Antibody Fv variants against a Neisseriales co-chaperone DjlA N-terminal domain-containing protein

The binder covers a mostly helical surface of its target, a co-chaperone DjlA N-terminal domain-containing protein from Neisseriales. Leucines, a proline and other nonpolar residues form a hydrophobic patch there, accompanied by charged arginine, lysine and acidic side chains. Every structure and binding outcome described here is computed, and none is measured.

Target sequence: MKTYLPNSPEAAASILSMFLLGNGDAYDDELDAFDRLRVYPLLGLTRKAFIEVFKTYCDNISDEADESGHIRLIDRERAERLFANVTDRKKRIVISALALDLCKADQQIQEGEMALLKHMLACWGLTLADIESEFVRP

Starting Fv: VH: QVQLVQSGAEVKKPGASVKVSCKAFGYNFDFYYIHWVRQAPGQGLEWVGWIIPLLGVTNYAQKFQGRVTMTRDTSISTAYMELSRLRSDDTAVYYCARSLILGPWLDIWGQGTMVTVSS VL: DIQMTQSPSSVSASVGDRVTIACRASESIEKFLNWYQQRPGKAPQLLIYAASRLQSGVPSRFSGSGSGTDFTLTINSLQPEDFATYYCQQSYGLFDTFGGGTKLEIK

This is the structural model for those sequences.
């Protein structure tokens, strides 16, 4: 797994790539929604740069076969390495809000995506209330 | 309790610069865009640009590119807009306003700062 | 750049009237259209966001509709405090654009 600089835009994008993969086949729709919601500048990236991180993430997980040759889309140890690369609390809150939004995007929260979100929040010592108190949404 | 409070009126000569401040109260400043919008006397609203306080990332309307600089000091929850090489047609009320990260609408506005550019 | 055209530029009406204000975008902005009210000498205030959603504290006599390129603000049963200037604003992507405004005057 490629490791980016701690708290970098690319570190944040790698975490979001994990949630995007859990959203099914509509990657282009999610990337377009990110443009409309100004997500790329919020992360400090262009759309092109984000897509490069996403492609790198997908390539890396394809190369991470276990001893049985299985590839896991959601892997606890991989996820925890990604989470540990973002230490800034304010960035953690932004990433969590975006991940929650991705979990809601398919009109039904997927069990695996919600479990990943709850695990991330636990690793970071955050609650859903912390995220919702920082972002006013209708 | 949530409010944006701007610096006082300014009078400037053509060719000078002005720096307007916008202090945030009652919410977490870092997580909301700060937009700047101006209104010339008797005219409509004109978007100048935005800044993301968390990262300091900016985006300016093309008309202002090269003359406007938006900055912030997160330690005092304050955003700044500096406009250089002032012209008489820069005379306007300058507003700051915030938008939600995932909701691009301007829900809270400052009171406005009158900037007058005259010879 | 996305251009926003408001019509009419002004309208005269009486208390109790129904008023409709139009806003048209030069290209589709989906539902990324917001409405603001500005009373004389005051900062603008958000009325409606995402084309049709009322901001907290805004009276239910205000409503918004539309998507794509054509949008409408409707004020039912005008009250004295509703005489102001109204602006639409697109928030699609990185750049914002305001309409030219509609001044609502007492007849």
């Amino acid at each position: 797994m490629k490791t980016y600089l701690p708290n970098s835009p690319e570190a944040a994008a790698s975490i979001l790539s994990m949630f995007l993969l859990g959203n099914g086949d509509a990657y282009d729709d999610e990337l377009d929604a990110f443009d409309r919601l100004r997500v790329y500048p919020l992360l400090g990236l262009t759309r092109k740069a984000f897509i490069e991180v996403f492609k790198t993430y997908c390539d890396n997980i394809s190369d991470e076969a276990d001893e049985s040759g299985h590839i896991r889309l959601i892997d606890r140890e991989r996820a925890e390495r990604l989470f540990a690369n973002v230490t800034d609390r304010k960035k953690r809150i932004v990433i969590s809000a975006l991940a929650l939004d991705l979990c809601k995007a398919d009109q039904q929260i997927q069990e695996g995506e919600m479990a990943l979100l709850k695990h991330m929040l636990a690793c970071w010592g955050l609650t859903l209330a912390d995220i919702e108190s920082e972002f006013v949404r209708p | 309790q949530v409010q944006l409070v701007q610096s006082g009126a300014e009078v400037k000569k053509p060719g000078a610069s002005v720096k307007v401040s916008c202090k945030a109260f009652g919410y977490n400043f870092d997580f909301y865009y700060i937009h700047w919008v101006r209104q010339a006397p008797g005219q409509g609203l004109e978007w100048v640009g935005w800044i993301i306080p968390l990262l300091g990332v900016t985006n300016y309307a093309q008309k202002f590119q090269g003359r406007v600089t938006m900055t912030r000091d997160t330690s005092i929850s304050t955003a700044y807009m500096e406009l250089s090489r002032l012209r008489s047609d820069d005379t306007a009320v300058y507003y700051c306003a915030r938008s939600l990260i995932l909701g691009p609408w301007l829900d809270i506005w400052g009171q406005g700062t009158m900037v007058t550019v005259s010879s | 750049d996305i251009q926003m055209t408001q019509s009419p530029s002004s309208v005269s009406a009486s208390v109790g009237d129904r008023v409709t204000i139009a806003c048209r975008a030069s290209e589709s902005i989906e539902k990324f259209l917001n409405w603001y009210q500005q009373r004389p000498g005051k900062a603008p205030q958000l009325l409606i966001y995402a084309a049709s959603r009322l901001q907290s504290g805004v009276p239910s006599r205000f409503s918004g509709s539309g998507s794509g390129t054509d949008f409408t603000l409707t004020i039912n049963s005008l009250q004295p405090e509703d005489f102001a200037t109204y602006y639409c604003q697109q928030s699609y992507g990185l750049f914002d654009t305001f309409g030219g405004g509609t001044k609502l005057e007492i007849k």

Binder residues carry the label HC (heavy chain) or LC (light chain), and unlabelled residues belong to the target. Numbering is sequential along each chain and follows no antibody scheme.

In the starting model, the heavy chain loops cover the nonpolar residues P41, L42, I93, V94, L98 and F135, while the light chain gathers around R36, L37 and R38. Salt bridges join HC D30 to K90, LC E30 to R36 and LC D96 to R38. Each variant is built from and compared with the reference, the best design so far.

The first variant carries HC Y33F in CDR-H1, where the tyrosine lies against R38 and hydrogen bonds to its backbone. It is predicted to bind more tightly and becomes the reference. The phenylalanine keeps the R38 contact without the hydrogen bond, while HC F31 gains F135 and HC L100 eases away from V136. The ring appears to be the useful part, and the hydroxyl may not repay the cost of shedding its water.

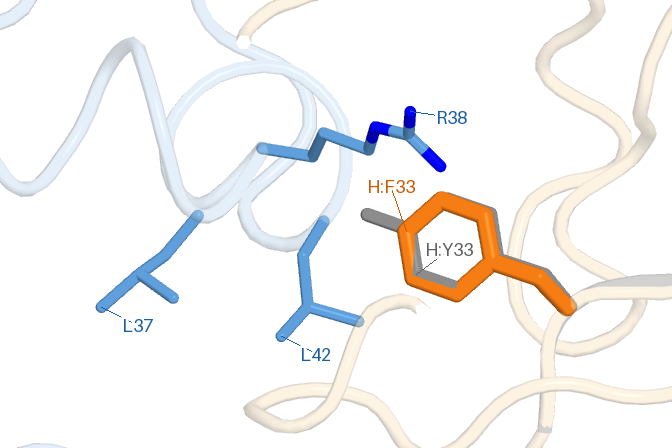
HC Y33F is shown near L37, R38 and L42, with the old side chain in gray, the new one in orange and target residues in blue. Only one of the repeated predictions is pictured each time, with dashes for its possible hydrogen bonds; the text follows the consensus of the predictions, so the two can differ.

HC F31W enlarges a CDR-H1 ring that nestles among K90, I93, V94, E134 and F135. Predicted affinity decreases sharply. The model cannot place this variant reliably, so its new contacts are unknown. A site enclosed by so many neighbors probably lacks room for an indole.

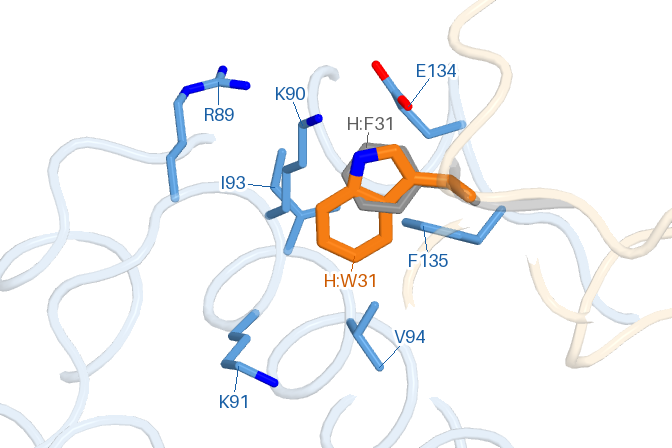
HC F31W is overlaid on the reference pose among K90, I93, V94, E134 and F135.

The next variant pairs HC L102G with LC R53K. The CDR-H3 leucine contacts L37, L98 and D101, whereas the CDR-L2 arginine has no consistent partner on the target. Together the substitutions are predicted to impair binding severely, and no dependable binding mode emerges. Lost leucine packing is the likelier cause, although this pair alone cannot establish that.

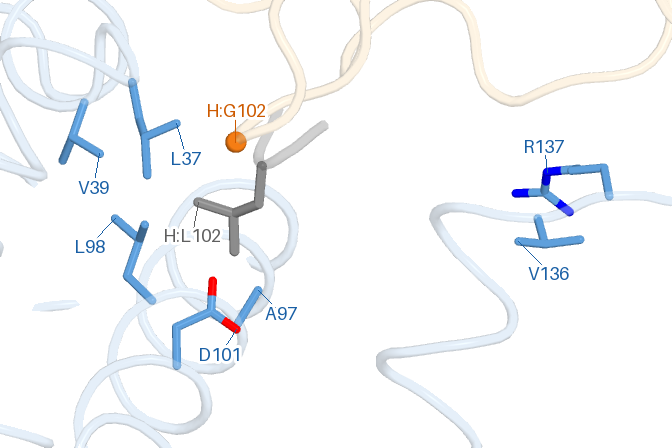
HC L102G is shown with L37, A97, L98 and D101.

In CDR-H2, HC I52Y replaces an isoleucine that rests on P41 and L42. The variant is predicted to bind much more weakly. Its position on the target is uncertain, but a long, rigid phenol plausibly crowds a spot that suits a compact aliphatic group.

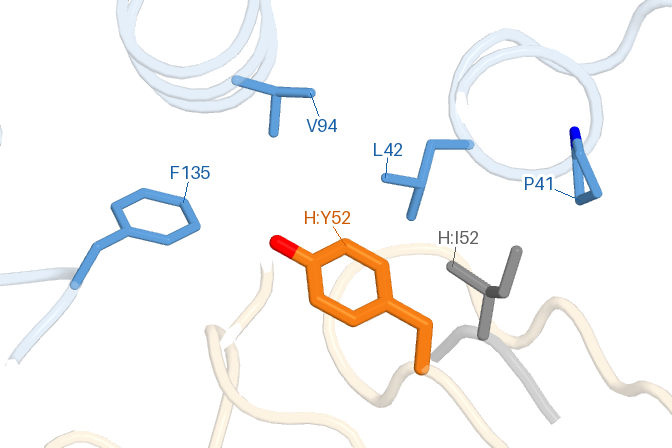
HC I52Y appears beside P41, L42, V94 and F135.

HC F31E comes together with LC F95Y. The heavy chain ring occupies the site around I93, V94 and F135, while the CDR-L3 ring only grazes R38. Predicted affinity falls steeply, and the complex is poorly defined. Burying a carboxylate among nonpolar side chains is probably costly, though a contribution from the light chain substitution cannot be excluded.

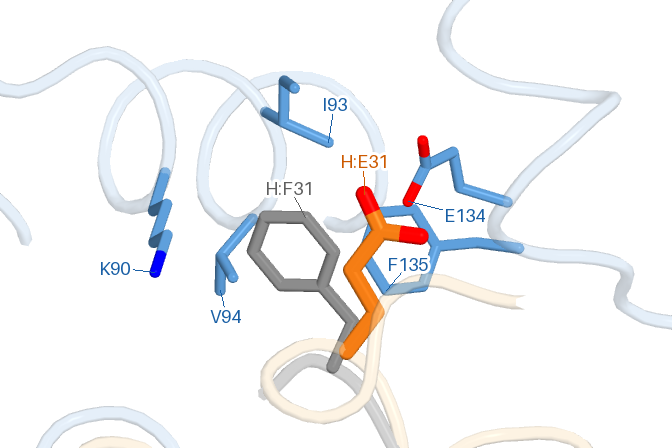
HC F31E is laid onto the reference pose near K90, I93, V94 and F135.

HC D30Q exchanges the CDR-H1 aspartate that forms a salt bridge with K90 for a longer, neutral amide. This is predicted to impair binding greatly. No trustworthy pose remains to inspect. Glutamine can hydrogen bond but cannot balance the lysine's charge, which suggests that the ion pair matters.

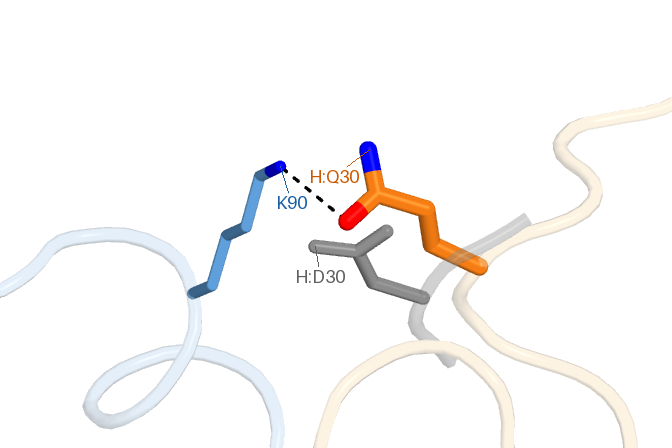
HC D30Q is shown with K90.

Within CDR-H3, HC L100Q and HC L102G are combined. The first leucine just brushes V136, and the second lies against L37, L98 and D101. Much weaker binding is predicted, with no settled placement of the Fv. The glycine shared with the earlier pair is the natural suspect, and the effect of the glutamine stays unresolved.

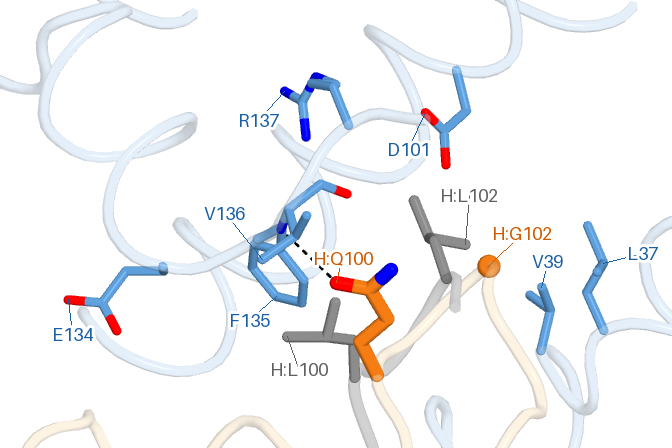
HC L100Q and HC L102G are shown with L37, D101, F135 and V136.

HC L102G on its own removes the side chain that meets L37, L98 and D101. Predicted affinity again decreases sharply, and the model finds no reliable arrangement. This substitution is therefore enough to account for the losses in both pairs, without showing that its companions are harmless. Glycine likely leaves nonpolar target surface uncovered and may also loosen the loop.

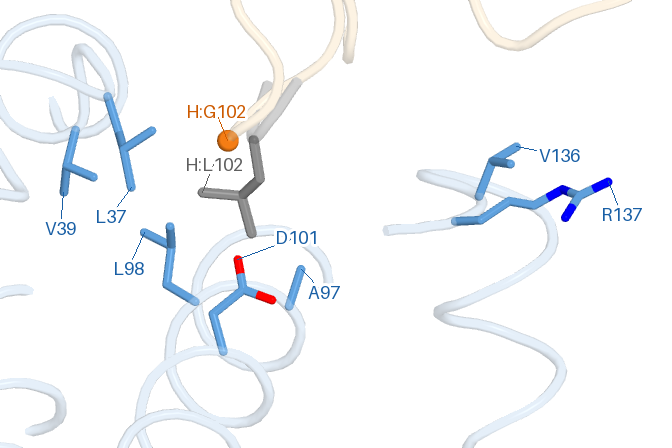
HC L102G is shown among L37, V39, L98 and D101.

Further along CDR-H3, HC P104T replaces a proline in marginal contact with L37 and R38. The substitution is predicted to improve binding and joins HC Y33F in the reference. The threonine sits against R38 and HC L100 gains F135, although HC Y32 loses a hydrogen bond to the E134 backbone. Releasing proline's backbone constraint may let the loop settle more closely onto the target.

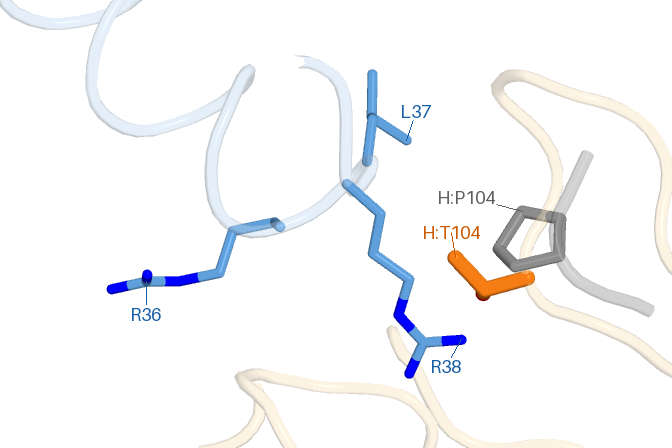
HC P104T appears next to R36, L37 and R38.

LC S91E alters a CDR-L3 serine whose backbone hydrogen bonds to R38. The variant is predicted to bind far more weakly, and its contacts cannot be assigned with confidence. An acid near arginine looks attractive, but R38 already pairs with LC D96. The glutamate may crowd this site or repel that aspartate.

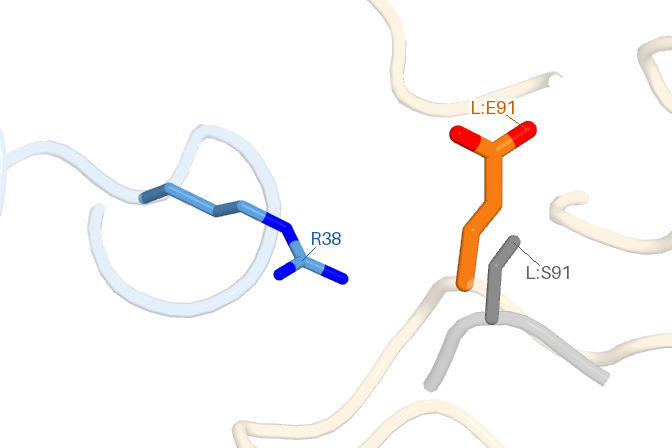
LC S91E is shown with R38.

HC F33D puts a short acid in place of the ring lying against R38. A large decrease in predicted affinity follows, with no well-defined complex. Tyrosine and phenylalanine both support this contact, so the position seems to need a broad aromatic face more than an opposite charge.

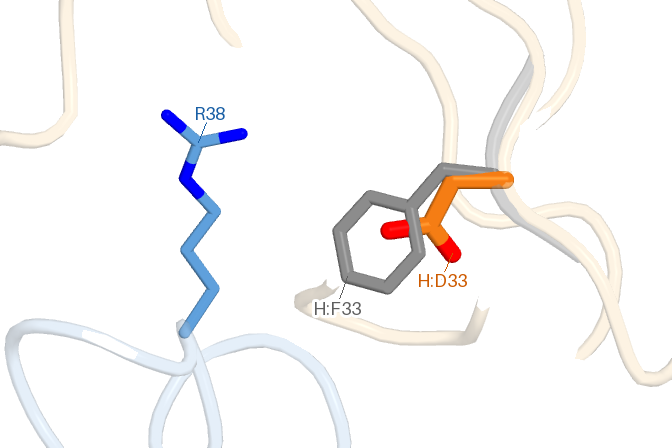
HC F33D is overlaid on the reference pose beside R38.

HC L100V shortens the CDR-H3 leucine that now contacts F135. Predicted affinity is essentially unchanged, and the reference keeps its leucine. The valine gives up F135 and only skims E134, suggesting that packing from this position contributes little.

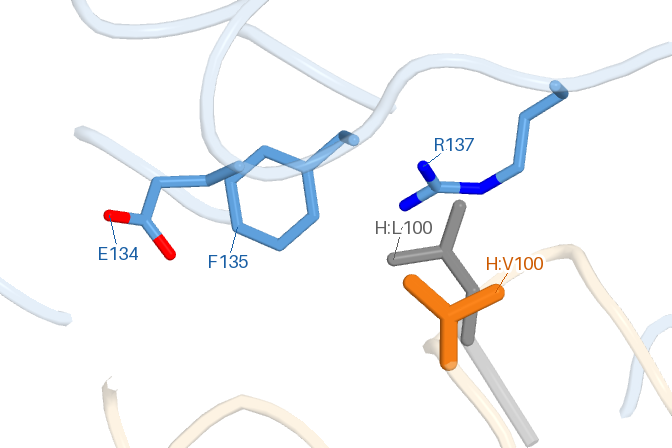
HC L100V is shown near E134, F135 and R137.

Another variant combines HC L55D in CDR-H2 with HC S99N in CDR-H3. The leucine leans on L43, and the serine makes no persistent target contact. Predicted affinity increases greatly, and both substitutions enter the reference. The aspartate lightly touches P41, L42 and G44, and the asparagine just reaches R38. Meanwhile HC L102 gains A97 and gives up L37 and D101. These modest contacts do not explain so large a gain, and neither substitution can be credited separately.

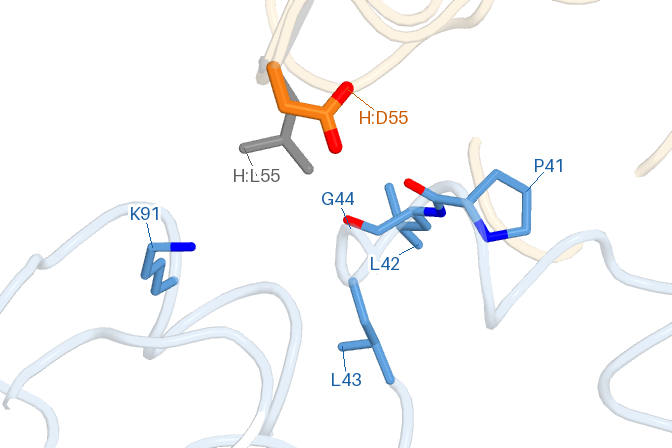
HC L55D is shown with P41, L42, L43, G44 and K91.

HC R98I is paired with LC S91W. The arginine, at the base of CDR-H3, has no stable contact with the target, while the serine backbone hydrogen bonds to R38. This variant is predicted to bind much more weakly, and its pose is unresolved. As with glutamate, a larger residue in place of LC S91 may crowd the R38 site, but losing the arginine could also disturb the shape of CDR-H3.

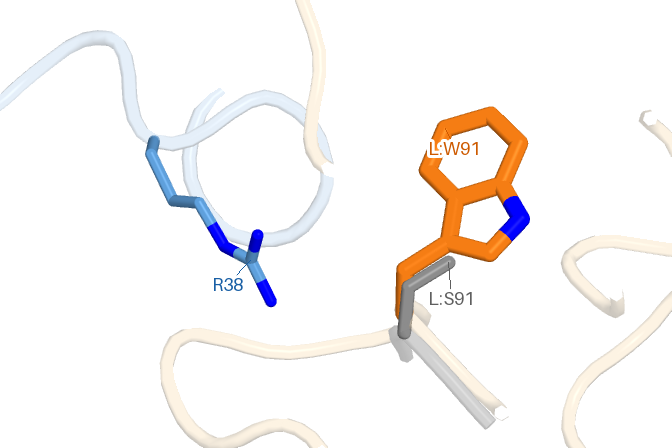
LC S91W is laid onto the reference pose next to R38.

HC L102G now accompanies LC F32Y. In this reference the leucine rests on A97 and L98, and the CDR-L1 phenylalanine on R36 and L37. The pair is predicted to impair binding strongly. The glycine makes only glancing contact with L37, and the tyrosine keeps R36 but loses L37. The missing leucine probably dominates, given its earlier effect alone, although the tyrosine may add to the loss.

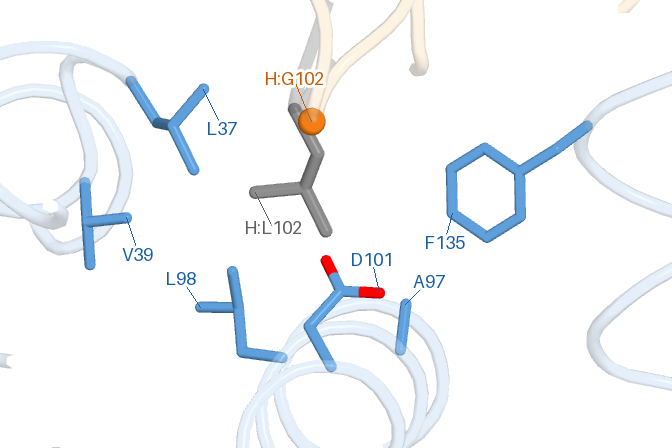
HC L102G is shown with L37, A97, L98 and F135.

The best design overall carries HC Y33F, HC L55D, HC S99N and HC P104T, with an unchanged light chain. It is predicted to bind much more tightly than the starting Fv, and its interface is modelled with confidence.

Final Fv: VH: QVQLVQSGAEVKKPGASVKVSCKAFGYNFDFYFIHWVRQAPGQGLEWVGWIIPLDGVTNYAQKFQGRVTMTRDTSISTAYMELSRLRSDDTAVYYCARNLILGTWLDIWGQGTMVTVSS VL: DIQMTQSPSSVSASVGDRVTIACRASESIEKFLNWYQQRPGKAPQLLIYAASRLQSGVPSRFSGSGSGTDFTLTINSLQPEDFATYYCQQSYGLFDTFGGGTKLEIK

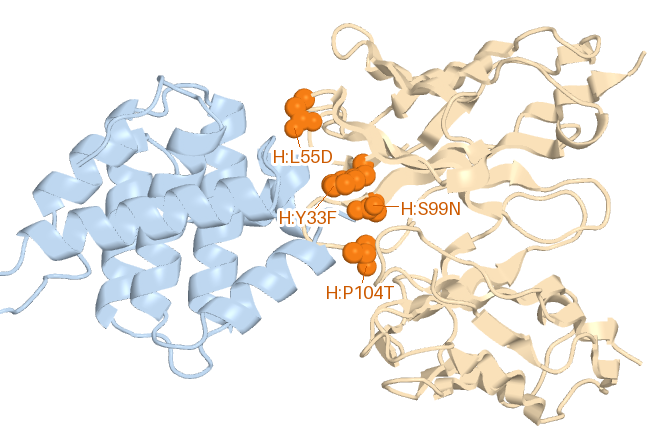
The final complex is shown with the target in pale blue, the binder in pale orange and side chains that differ from the start as orange spheres.

For this target, the predictions favor closely fitted nonpolar side chains on the helical patch: phenylalanine at HC 31 against I93 and V94, a compact isoleucine at HC 52 against P41 and L42, and leucine at HC 102 against A97 and L98. They also favor an acid at HC 30 to pair with K90. Around R38, they prefer phenylalanine at HC 33, threonine at HC 104 and a small serine at LC 91, alongside the salt bridge from LC D96. Aspartate at HC 55 and asparagine at HC 99 are favored as a pair, while HC 100 accepts leucine or valine. HC W50, HC L54, HC I101, LC F32 and LC Y92 complete the modelled interface, though their individual contributions are untested. The predictions argue against extra bulk at HC 31 or HC 52, glycine at HC 102, loss of the charge at HC 30, and adding acids at HC 33 or LC 91 merely because a target arginine is near.